Student: The target is a carrier domain-containing protein from Alkalilimnicola ehrlichii: MYVAPRNPTEERIAALWQELLNVEKVGVYDNFFQVGGNSLIASRLLYRIHDVFEVELPLSQLFEATTVAAIAEMVEEQILREVDALSEHEAEALVD

The starting binder is a nanobody, numbered sequentially along its chain: QVQLVESGGGSVQAGGSLRLSCAASGRTIDLMTMAWFRQAPGKERENVAVILVLVGRTYYAESVKGRFTISRDNAKNTVYLQMNSLKPEDTAVYYCAADTSATGAGLRRNSFQYWGQGTQVTVSS

Structure prediction before any mutation:
């Protein structure tokens, strides 16, 4: 069953899949490797994710999180981890 | 290139409320860090509120915590500042600012790349 992207993170990741896999539609629960993904395209996807979101995800995590929905969750979690680390050192400067 | 246009400023009596809007164009706001700053006459510009738009994380100056709320509407490409329980000391020109980093690089630099022209807020006794 096709489920369209539900938030901006999923929208951007689905768009990357469409471009890299040359497909018209990507449902957020589609399996990357079942819709034409392979390890070369996965490496390109991770590079594009770093370029767009400024986060790095290890390739091994993509083999465990094979859907747009799962990848989007990982990206947002990584952003939050970086922000929380920033907060402990720089938060007082930001809200002063 | 990003352009920011503030609106919603004006005059209000102490205890009142105002809602400021910052409409962005040129780029979608979803990957941005956006903020409100204010500058009262004779004072330095100060950061009032910040939002990391993608993840929704917010920060507030102590002087406005509990009274001001920053929010976003991605469909309208707009960020808001809801200002409640306004005080005369909130009188200032309010500026919208944006940085193109989703992870808060503009916060770390304390330097935002894009700024609006500002909107006046005046709170009378």
């Amino acid at each position: 069953m096709y489920v369209a992207p539900r938030n901006p993170t999923e929208e951007r990741i689905a768009a990357l899949w469409q471009e890299l896999l040359n497909v018209e539609k990507v449902g957020v629960y589609d399996n990357f490797f079942q819709v034409g993904g392979n390890s070369l395209i996965a490496s390109r996807l991770l590079y594009r994710i770093h370029d767009v979101f400024e986060v790095e995800l290890p390739l091994s995590q993509l083999f465990e999180a094979t859907t747009v929905a799962a990848i989007a969750e990982m990206v947002e979690e990584q952003i939050l981890r970086e922000v929380d680390a920033l907060s402990e050192h720089e938060a007082e400067a930001l809200v002063d | 290139q990003v352009q920011l246009v503030e609106s919603g400023g004006g005059s209000v009596q102490a205890g009142g409320s105002l809602r400021l809007s910052c409409a962005a164009s040129g780029r979608t706001i979803d990957l941005m860090t956006m903020a409100w700053f204010r500058q009262a006459p004779g004072k330095e510009r100060e950061n009032v509120a910040v939002i990391l738009v993608l993840v929704g994380r917010t920060y507030y100056a102590e002087s406005v915590k509990g009274r001001f709320t920053i929010s976003r509407d991605n469909a309208k490409n707009t960020v808001y500042l809801q200002m409640n329980s306004l005080k005369p000391e909130d009188t200032a020109v309010y500026y919208c600012a944006a940085d193109t980093s989703a992870t808060g690089a503009g916060l770390r630099r304390n330097s935002f790349q894009y700024w609006g022209q500002g909107t006046q807020v005046t709170v009378s006794s």

How does it sit?

Tutor: It lies across a mostly helical surface. Its CDR1 meets the target's Pro8, Arg12 and Phe53, CDR2 reaches the helix running through Ile79, Val83 and Asp84, and CDR3 touches that helix and the loop residue Glu54. All structures and changes in binding here are computed, not measured.

Student: In CDR3, Leu107 has no steady contact with the target. What verdict would you give Leu107Tyr?

Tutor: Neutral; predicted binding is flat, so the start remains the running best. The tyrosine only grazes target Glu90, while binder Tyr59 stops packing against target Val83.

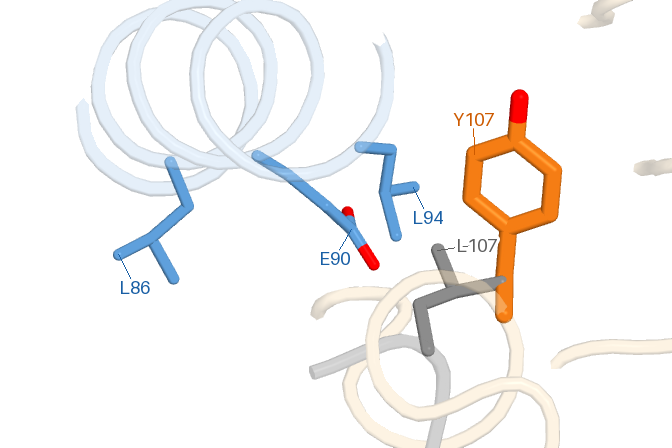
Leu107Tyr near target Leu86, Glu90 and Leu94, with the old side chain gray, the new one orange and target residues blue. Each close-up shows one of several predicted models, with close polar atoms joined by dashes; only those that persist from model to model count as bonds in the text.

Student: Ser101 in CDR3 hydrogen-bonds to target Glu54. Would you expect Ser101Asp to loosen the binder's hold?

Tutor: Yes, the predicted hold loosens greatly, and no reliable pose emerges. Aspartate probably fails because it replaces a hydrogen-bond donor with a negative charge beside another.

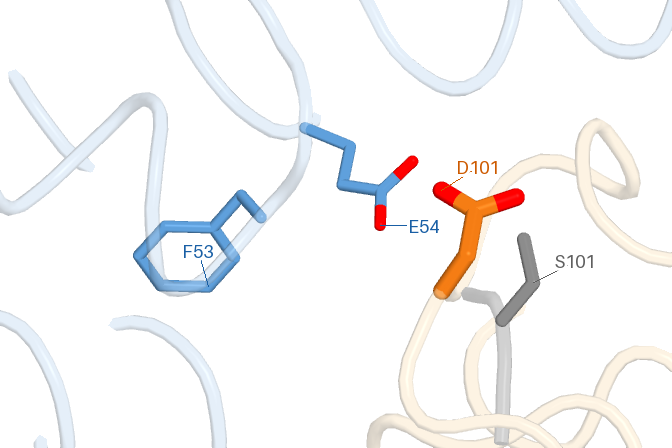
Ser101Asp beside target Phe53 and Glu54.

Student: Leu54 in CDR2 rests against target Pro8, Thr9 and Phe53. Tell me whether Leu54Met affects binding.

Tutor: It doesn't appear to in the prediction, and it isn't kept. The binder shifts, putting methionine against target Glu76 and Ile79. CDR1 loses its contacts with target Arg12, but new packing on target Ile79 and Val83 may compensate.

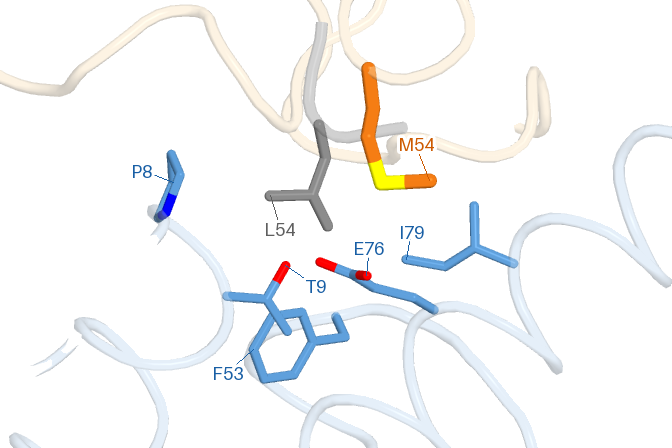
Leu54Met with target Pro8, Thr9, Phe53, Glu76 and Ile79.

Student: Binder Leu52 packs against target Val83, Arg57 forms a salt bridge with target Asp84, and Arg108 leans on target Leu86. True or false: Leu52Gly/Arg57Asp/Arg108Phe strengthens binding.

Tutor: False; predicted binding gets far weaker, with no dependable pose. Glycine removes a nonpolar contact and aspartate would face a like charge, though this trial can't apportion the blame.

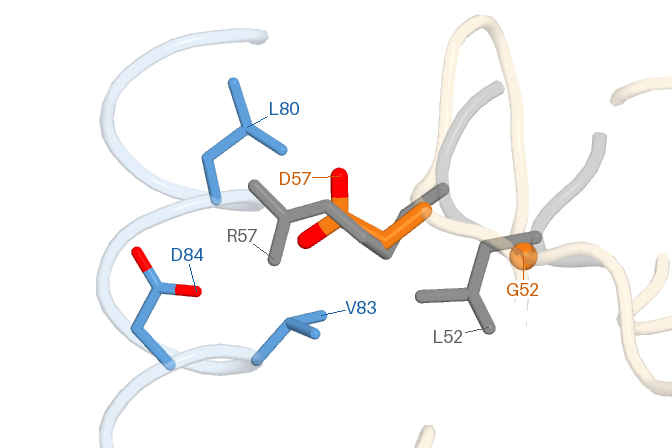
Arg57Asp and Leu52Gly with target Leu80, Val83 and Asp84.

Student: Leu31 in CDR1 lies against target Arg12 and Phe53. In CDR3, Ala102 brushes target Phe53, Glu54 and Ile79, and Thr103 packs on the latter two. Does Leu31Phe/Ala102Asp/Thr103Ile make it bind better?

Tutor: No, it's predicted to bind worse, and its placement is uncertain. Aspartate near target Glu54 or a bulky ring at binder position 31 could be responsible.

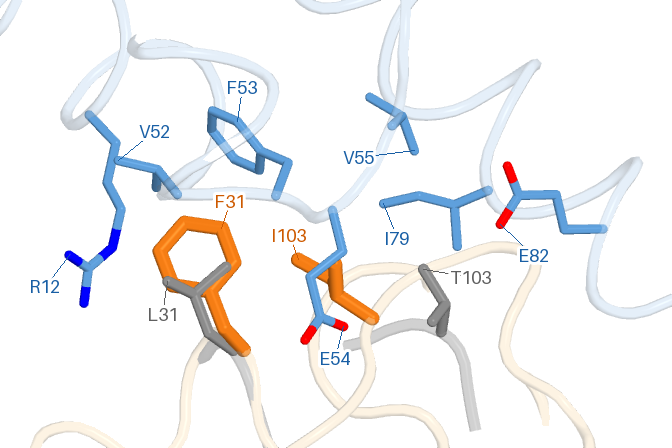
Thr103Ile and Leu31Phe with target Arg12, Phe53, Glu54, Ile79 and Glu82.

Student: Assume Leu52Ser alone replaces the CDR2 leucine touching target Val83. Is binding predicted to drop?

Tutor: Yes, it's predicted to drop sharply, leaving no trustworthy pose. A polar hydroxyl is probably a poor partner for that nonpolar valine.

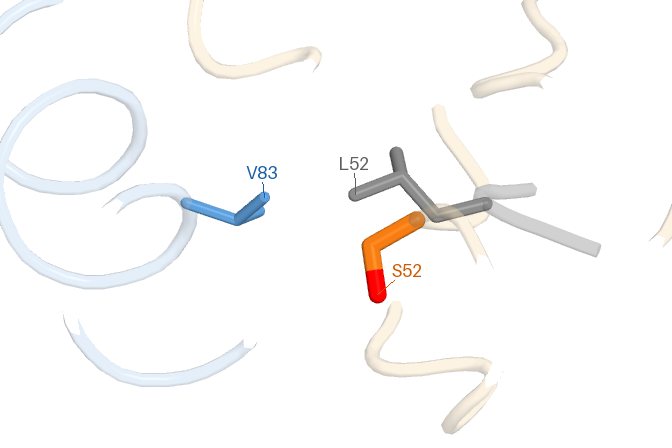
Leu52Ser opposite target Val83.

Student: What's your verdict on Leu31Arg, at the leucine lying against target Arg12 and Phe53?

Tutor: Unfavourable; computed binding falls steeply and the pose is unresolved. The edit likely spoils nonpolar packing while bringing a positive charge up to the target's arginine.

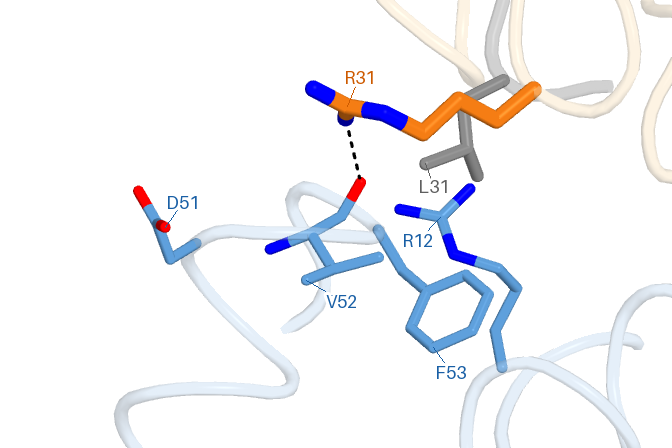
Leu31Arg with target Arg12, Asp51, Val52 and Phe53.

Student: Binder Leu107 still has no steady partner. Would Leu107His loosen the hold?

Tutor: No, the predicted hold is about unchanged, so the start stays. The binder shifts, with histidine meeting target Leu94 and binder Asn47 and Val50 reaching target Val95. CDR1 lets go of target Arg12, which perhaps cancels the gains.

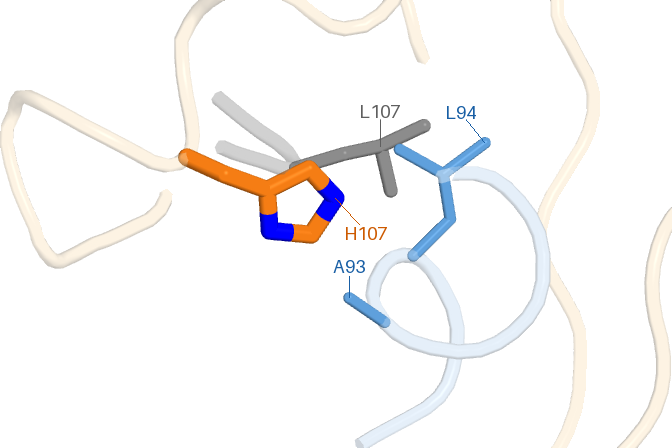
Leu107His near target Ala93 and Leu94.

Student: Binder Leu54 covers target Pro8, Thr9 and Phe53, Tyr59 touches target Val83 and hydrogen-bonds to Ser87, and Ala102 skims target Phe53, Glu54 and Ile79. Does Leu54Arg/Tyr59Leu/Ala102Gly affect binding?

Tutor: It seems to: predicted binding weakens greatly, without a credible pose. Arginine may suit that largely nonpolar patch poorly, but the other edits also remove a hydroxyl and a methyl group, so the cause is open.

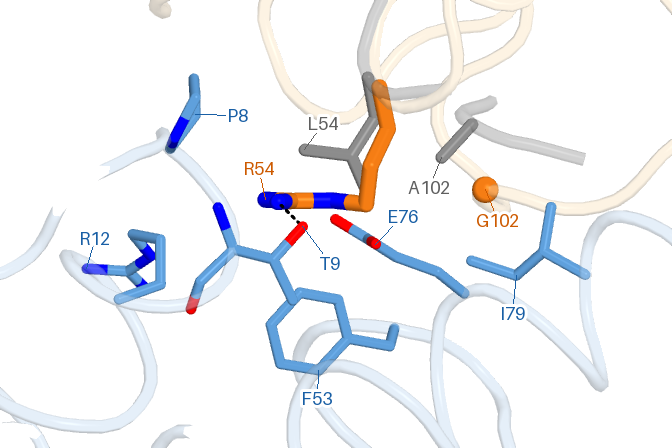
Leu54Arg and Ala102Gly with target Pro8, Thr9, Arg12, Phe53 and Ile79.

Student: Binder Leu31 meets target Arg12 and Phe53, and Leu52 meets target Val83. True or false: Leu31Asp/Leu52Asn strengthens binding.

Tutor: False; it's predicted to be much weaker, with no settled pose. Aspartate could in principle pair with target Arg12, but making both nonpolar contacts polar apparently costs too much.

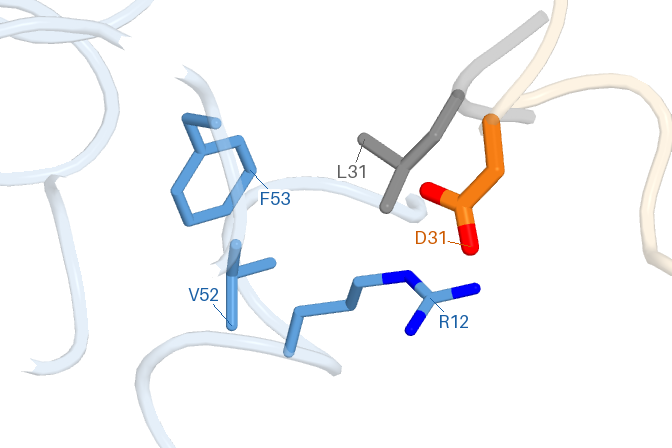
Leu31Asp with target Arg12, Val52 and Phe53.

Student: Binder Ala102 lightly touches target Phe53, Glu54 and Ile79, while Thr103 rests on Glu54 and Ile79. Does Ala102Val/Thr103Ile make it bind better?

Tutor: Yes, predicted binding goes up, and this becomes the running best. Val102 packs against target Phe53 and Glu54, with a backbone hydrogen bond to Glu54. Ile103 reaches target Glu82 and Val83, though binder Arg108 leaves target Leu86. The extra nonpolar bulk probably fills the interface better, but neither edit can take sole credit.

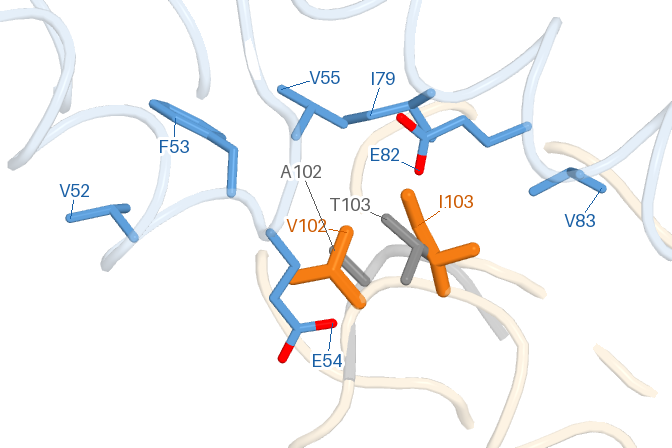
Thr103Ile and Ala102Val with target Phe53, Glu54, Ile79, Glu82 and Val83.

Student: In that design, binder Thr100 and Ser101 just graze target Glu54, and Leu107 grazes target Leu86. Assume Thr100Ile/Ser101Tyr/Leu107Asn is introduced. Is binding predicted to drop?

Tutor: Yes, it's predicted to drop a long way, and no clear pose remains. Larger side chains may crowd target Glu54, although the asparagine could also contribute.

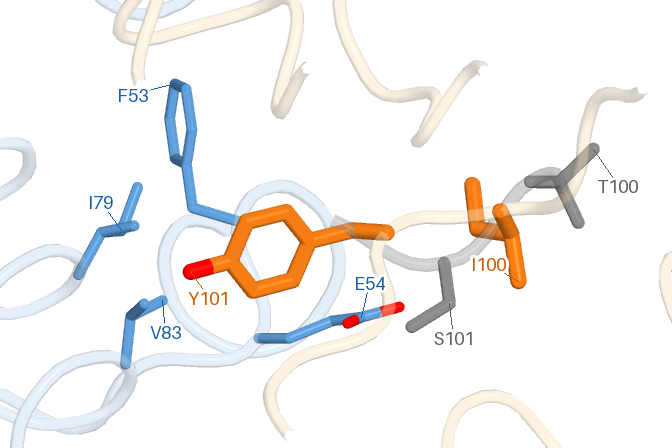
Ser101Tyr and Thr100Ile with target Phe53, Glu54, Ile79 and Val83.

Student: Binder Asp30 packs on target Pro8 and forms a salt bridge with Arg12, and Tyr59 touches target Val83. What verdict would you give Asp30Gly/Tyr59Ser?

Tutor: Unfavourable; modelled binding goes far down. Glycine hardly reaches Pro8, serine finds no steady partner, and the binder shifts. Its Thr28 loses a hydrogen bond to target Arg12, and Val102 and Ile103 lose some packing. Removing supports on both sides probably unsettles the whole interface.

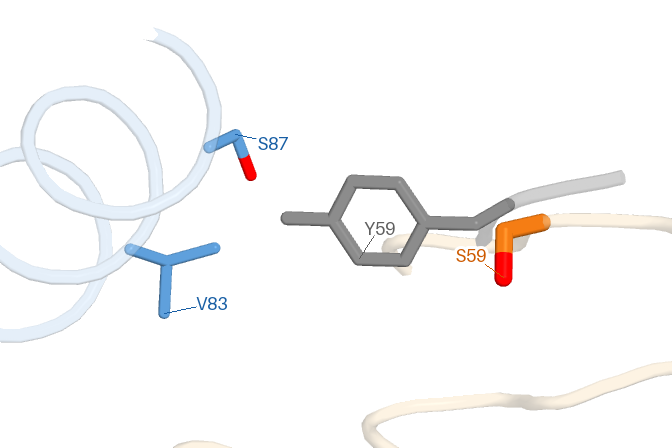
Tyr59Ser with target Val83 and Ser87.

Student: Binder Leu107 only brushes target Leu86. Would you expect Leu107Gly to loosen the hold?

Tutor: No, it's predicted to tighten it, making this the running best. Glycine has no steady target contact, but binder Val102 now packs against target Ile79. The loop may settle differently, though the contacts don't fully explain the gain.

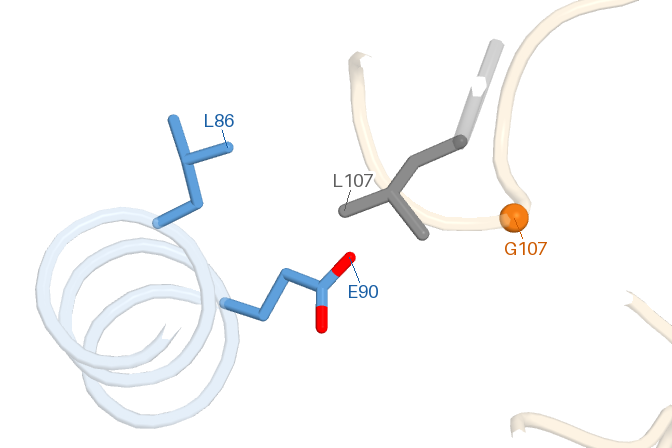
Leu107Gly near target Leu86 and Glu90.

Student: Binder Asp30 touches target Pro8 and pairs with Arg12, Leu31 contacts target Arg12, Val52 and Phe53, and Arg57 pairs with target Asp84. Tell me whether Asp30Glu/Leu31Arg/Arg57Tyr affects binding.

Tutor: It seems to: computed binding weakens severely, with no reliable pose. Leu31Arg was very damaging alone and may suffice here, while tyrosine also gives up the charge facing target Asp84.

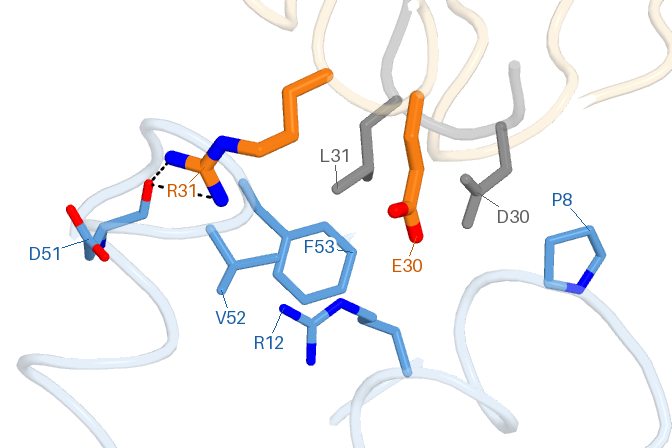
Leu31Arg and Asp30Glu with target Pro8, Arg12, Asp51, Val52 and Phe53.

Student: Val55 in CDR2 sits against target Glu76, Ile79 and Leu80, and Gly106 in CDR3 skims target Leu86. True or false: Val55Met/Gly106Val strengthens binding.

Tutor: False; predicted binding gets weaker. Methionine keeps the same partners, and Val106 only grazes target Val83. Binder Ser101 regains its hydrogen bond to target Glu54, but Val102 stops packing there. These small changes don't clearly account for the loss.

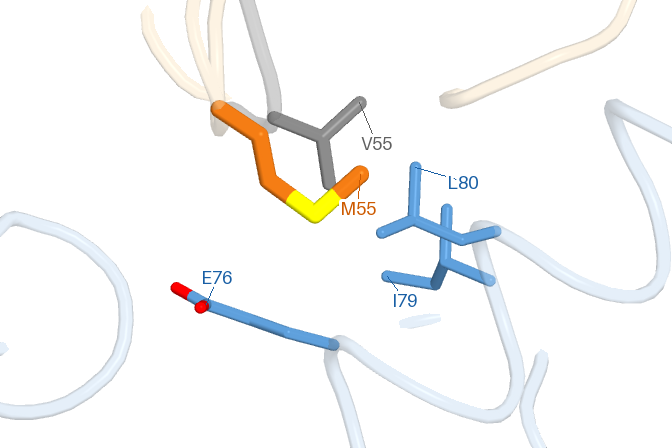
Val55Met against target Glu76, Ile79 and Leu80.

Student: Binder Leu52 packs on target Val83, Ala105 brushes target Leu86, and Gly107 has no steady partner. Does Leu52Ala/Ala105Gly/Gly107Tyr make it bind better?

Tutor: Yes, predicted binding goes up, and all three edits join the running best. Ala52 still meets Val83 and Gly105 still skims Leu86. Tyr107 lies against target Leu86, Ser87 and Glu90, with a backbone hydrogen bond to Glu90. Binder Arg57 adds packing on target Leu80, and Ser101 hydrogen-bonds to target Glu54.

Tyrosine at 107 was neutral in the starting design, so its surroundings seem to matter. The smaller residues may let the ring reach the helix, but the edits aren't separated.

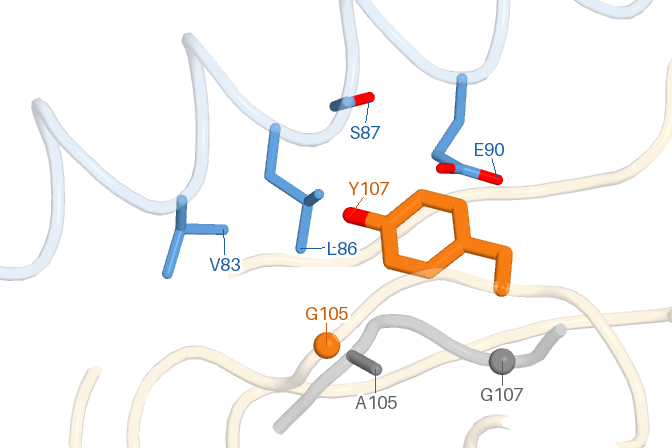
Gly107Tyr and Ala105Gly with target Val83, Leu86, Ser87 and Glu90.

Student: Binder Val55 contacts target Glu76, Ile79 and Leu80. Arg57 lies along target Leu80 and Val83 and pairs with Asp84. Assume Val55Thr/Arg57Phe is introduced. Is binding predicted to drop?

Tutor: Yes, it's predicted to drop heavily, with no convincing pose. Threonine brings a hydroxyl to a mostly nonpolar patch, and phenylalanine can't form the salt bridge. Either could matter.

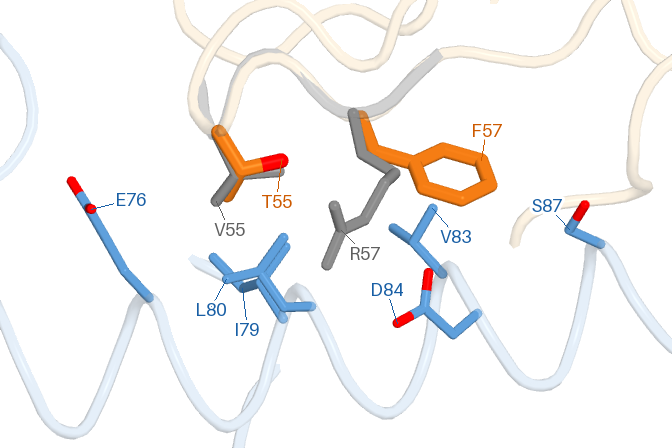
Arg57Phe and Val55Thr with target Glu76, Ile79, Leu80, Val83 and Asp84.

Student: Binder Ala52 rests on target Val83. What's your verdict on Ala52Gly?

Tutor: Unfavourable; predicted binding falls sharply and the pose becomes uncertain. That methyl group probably supplies essential nonpolar contact, and glycine may also make CDR2 too flexible.

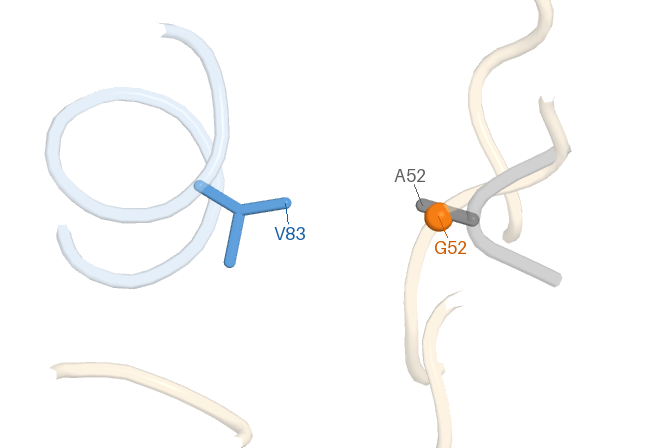
Ala52Gly opposite target Val83.

Student: Which design is best overall?

Tutor: The one carrying Leu52Ala/Ala102Val/Thr103Ile/Ala105Gly/Leu107Tyr, which has a confidently modelled interface and is predicted to bind far better than the start: QVQLVESGGGSVQAGGSLRLSCAASGRTIDLMTMAWFRQAPGKERENVAVIAVLVGRTYYAESVKGRFTISRDNAKNTVYLQMNSLKPEDTAVYYCAADTSVIGGGYRRNSFQYWGQGTQVTVSS

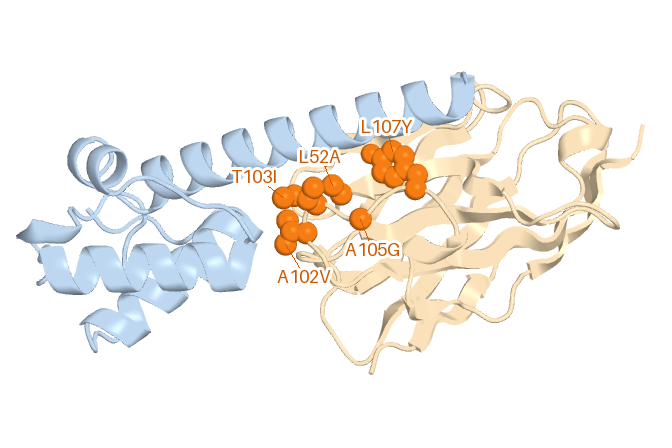
The final complex, with the target pale blue, the binder pale orange and side chains that differ from the start as orange spheres.

Student: So what does this target want from a binder?

Tutor: The predictions favour nonpolar side chains over the target's Phe53, Ile79, Leu80 and Val83. On the binder, that means leucine at 31, leucine or methionine at 54, valine at 55, alanine or leucine at 52, and Val102 with Ile103. Tyr107 extends the interface to target Leu86, Ser87 and Glu90, at least alongside the other retained edits.

Around that core, they favour complementary polar groups: binder Thr28 and Asp30 for target Arg12, Arg57 for target Asp84, and a small hydrogen-bond donor at 101 for target Glu54.

The clearest things to avoid are arginine at binder position 31, serine or glycine at 52, and aspartate at 101. Every variant that removes the charge of binder Asp30 or Arg57 also fares far worse, though always with other edits, so the predictions favour keeping both salt bridges.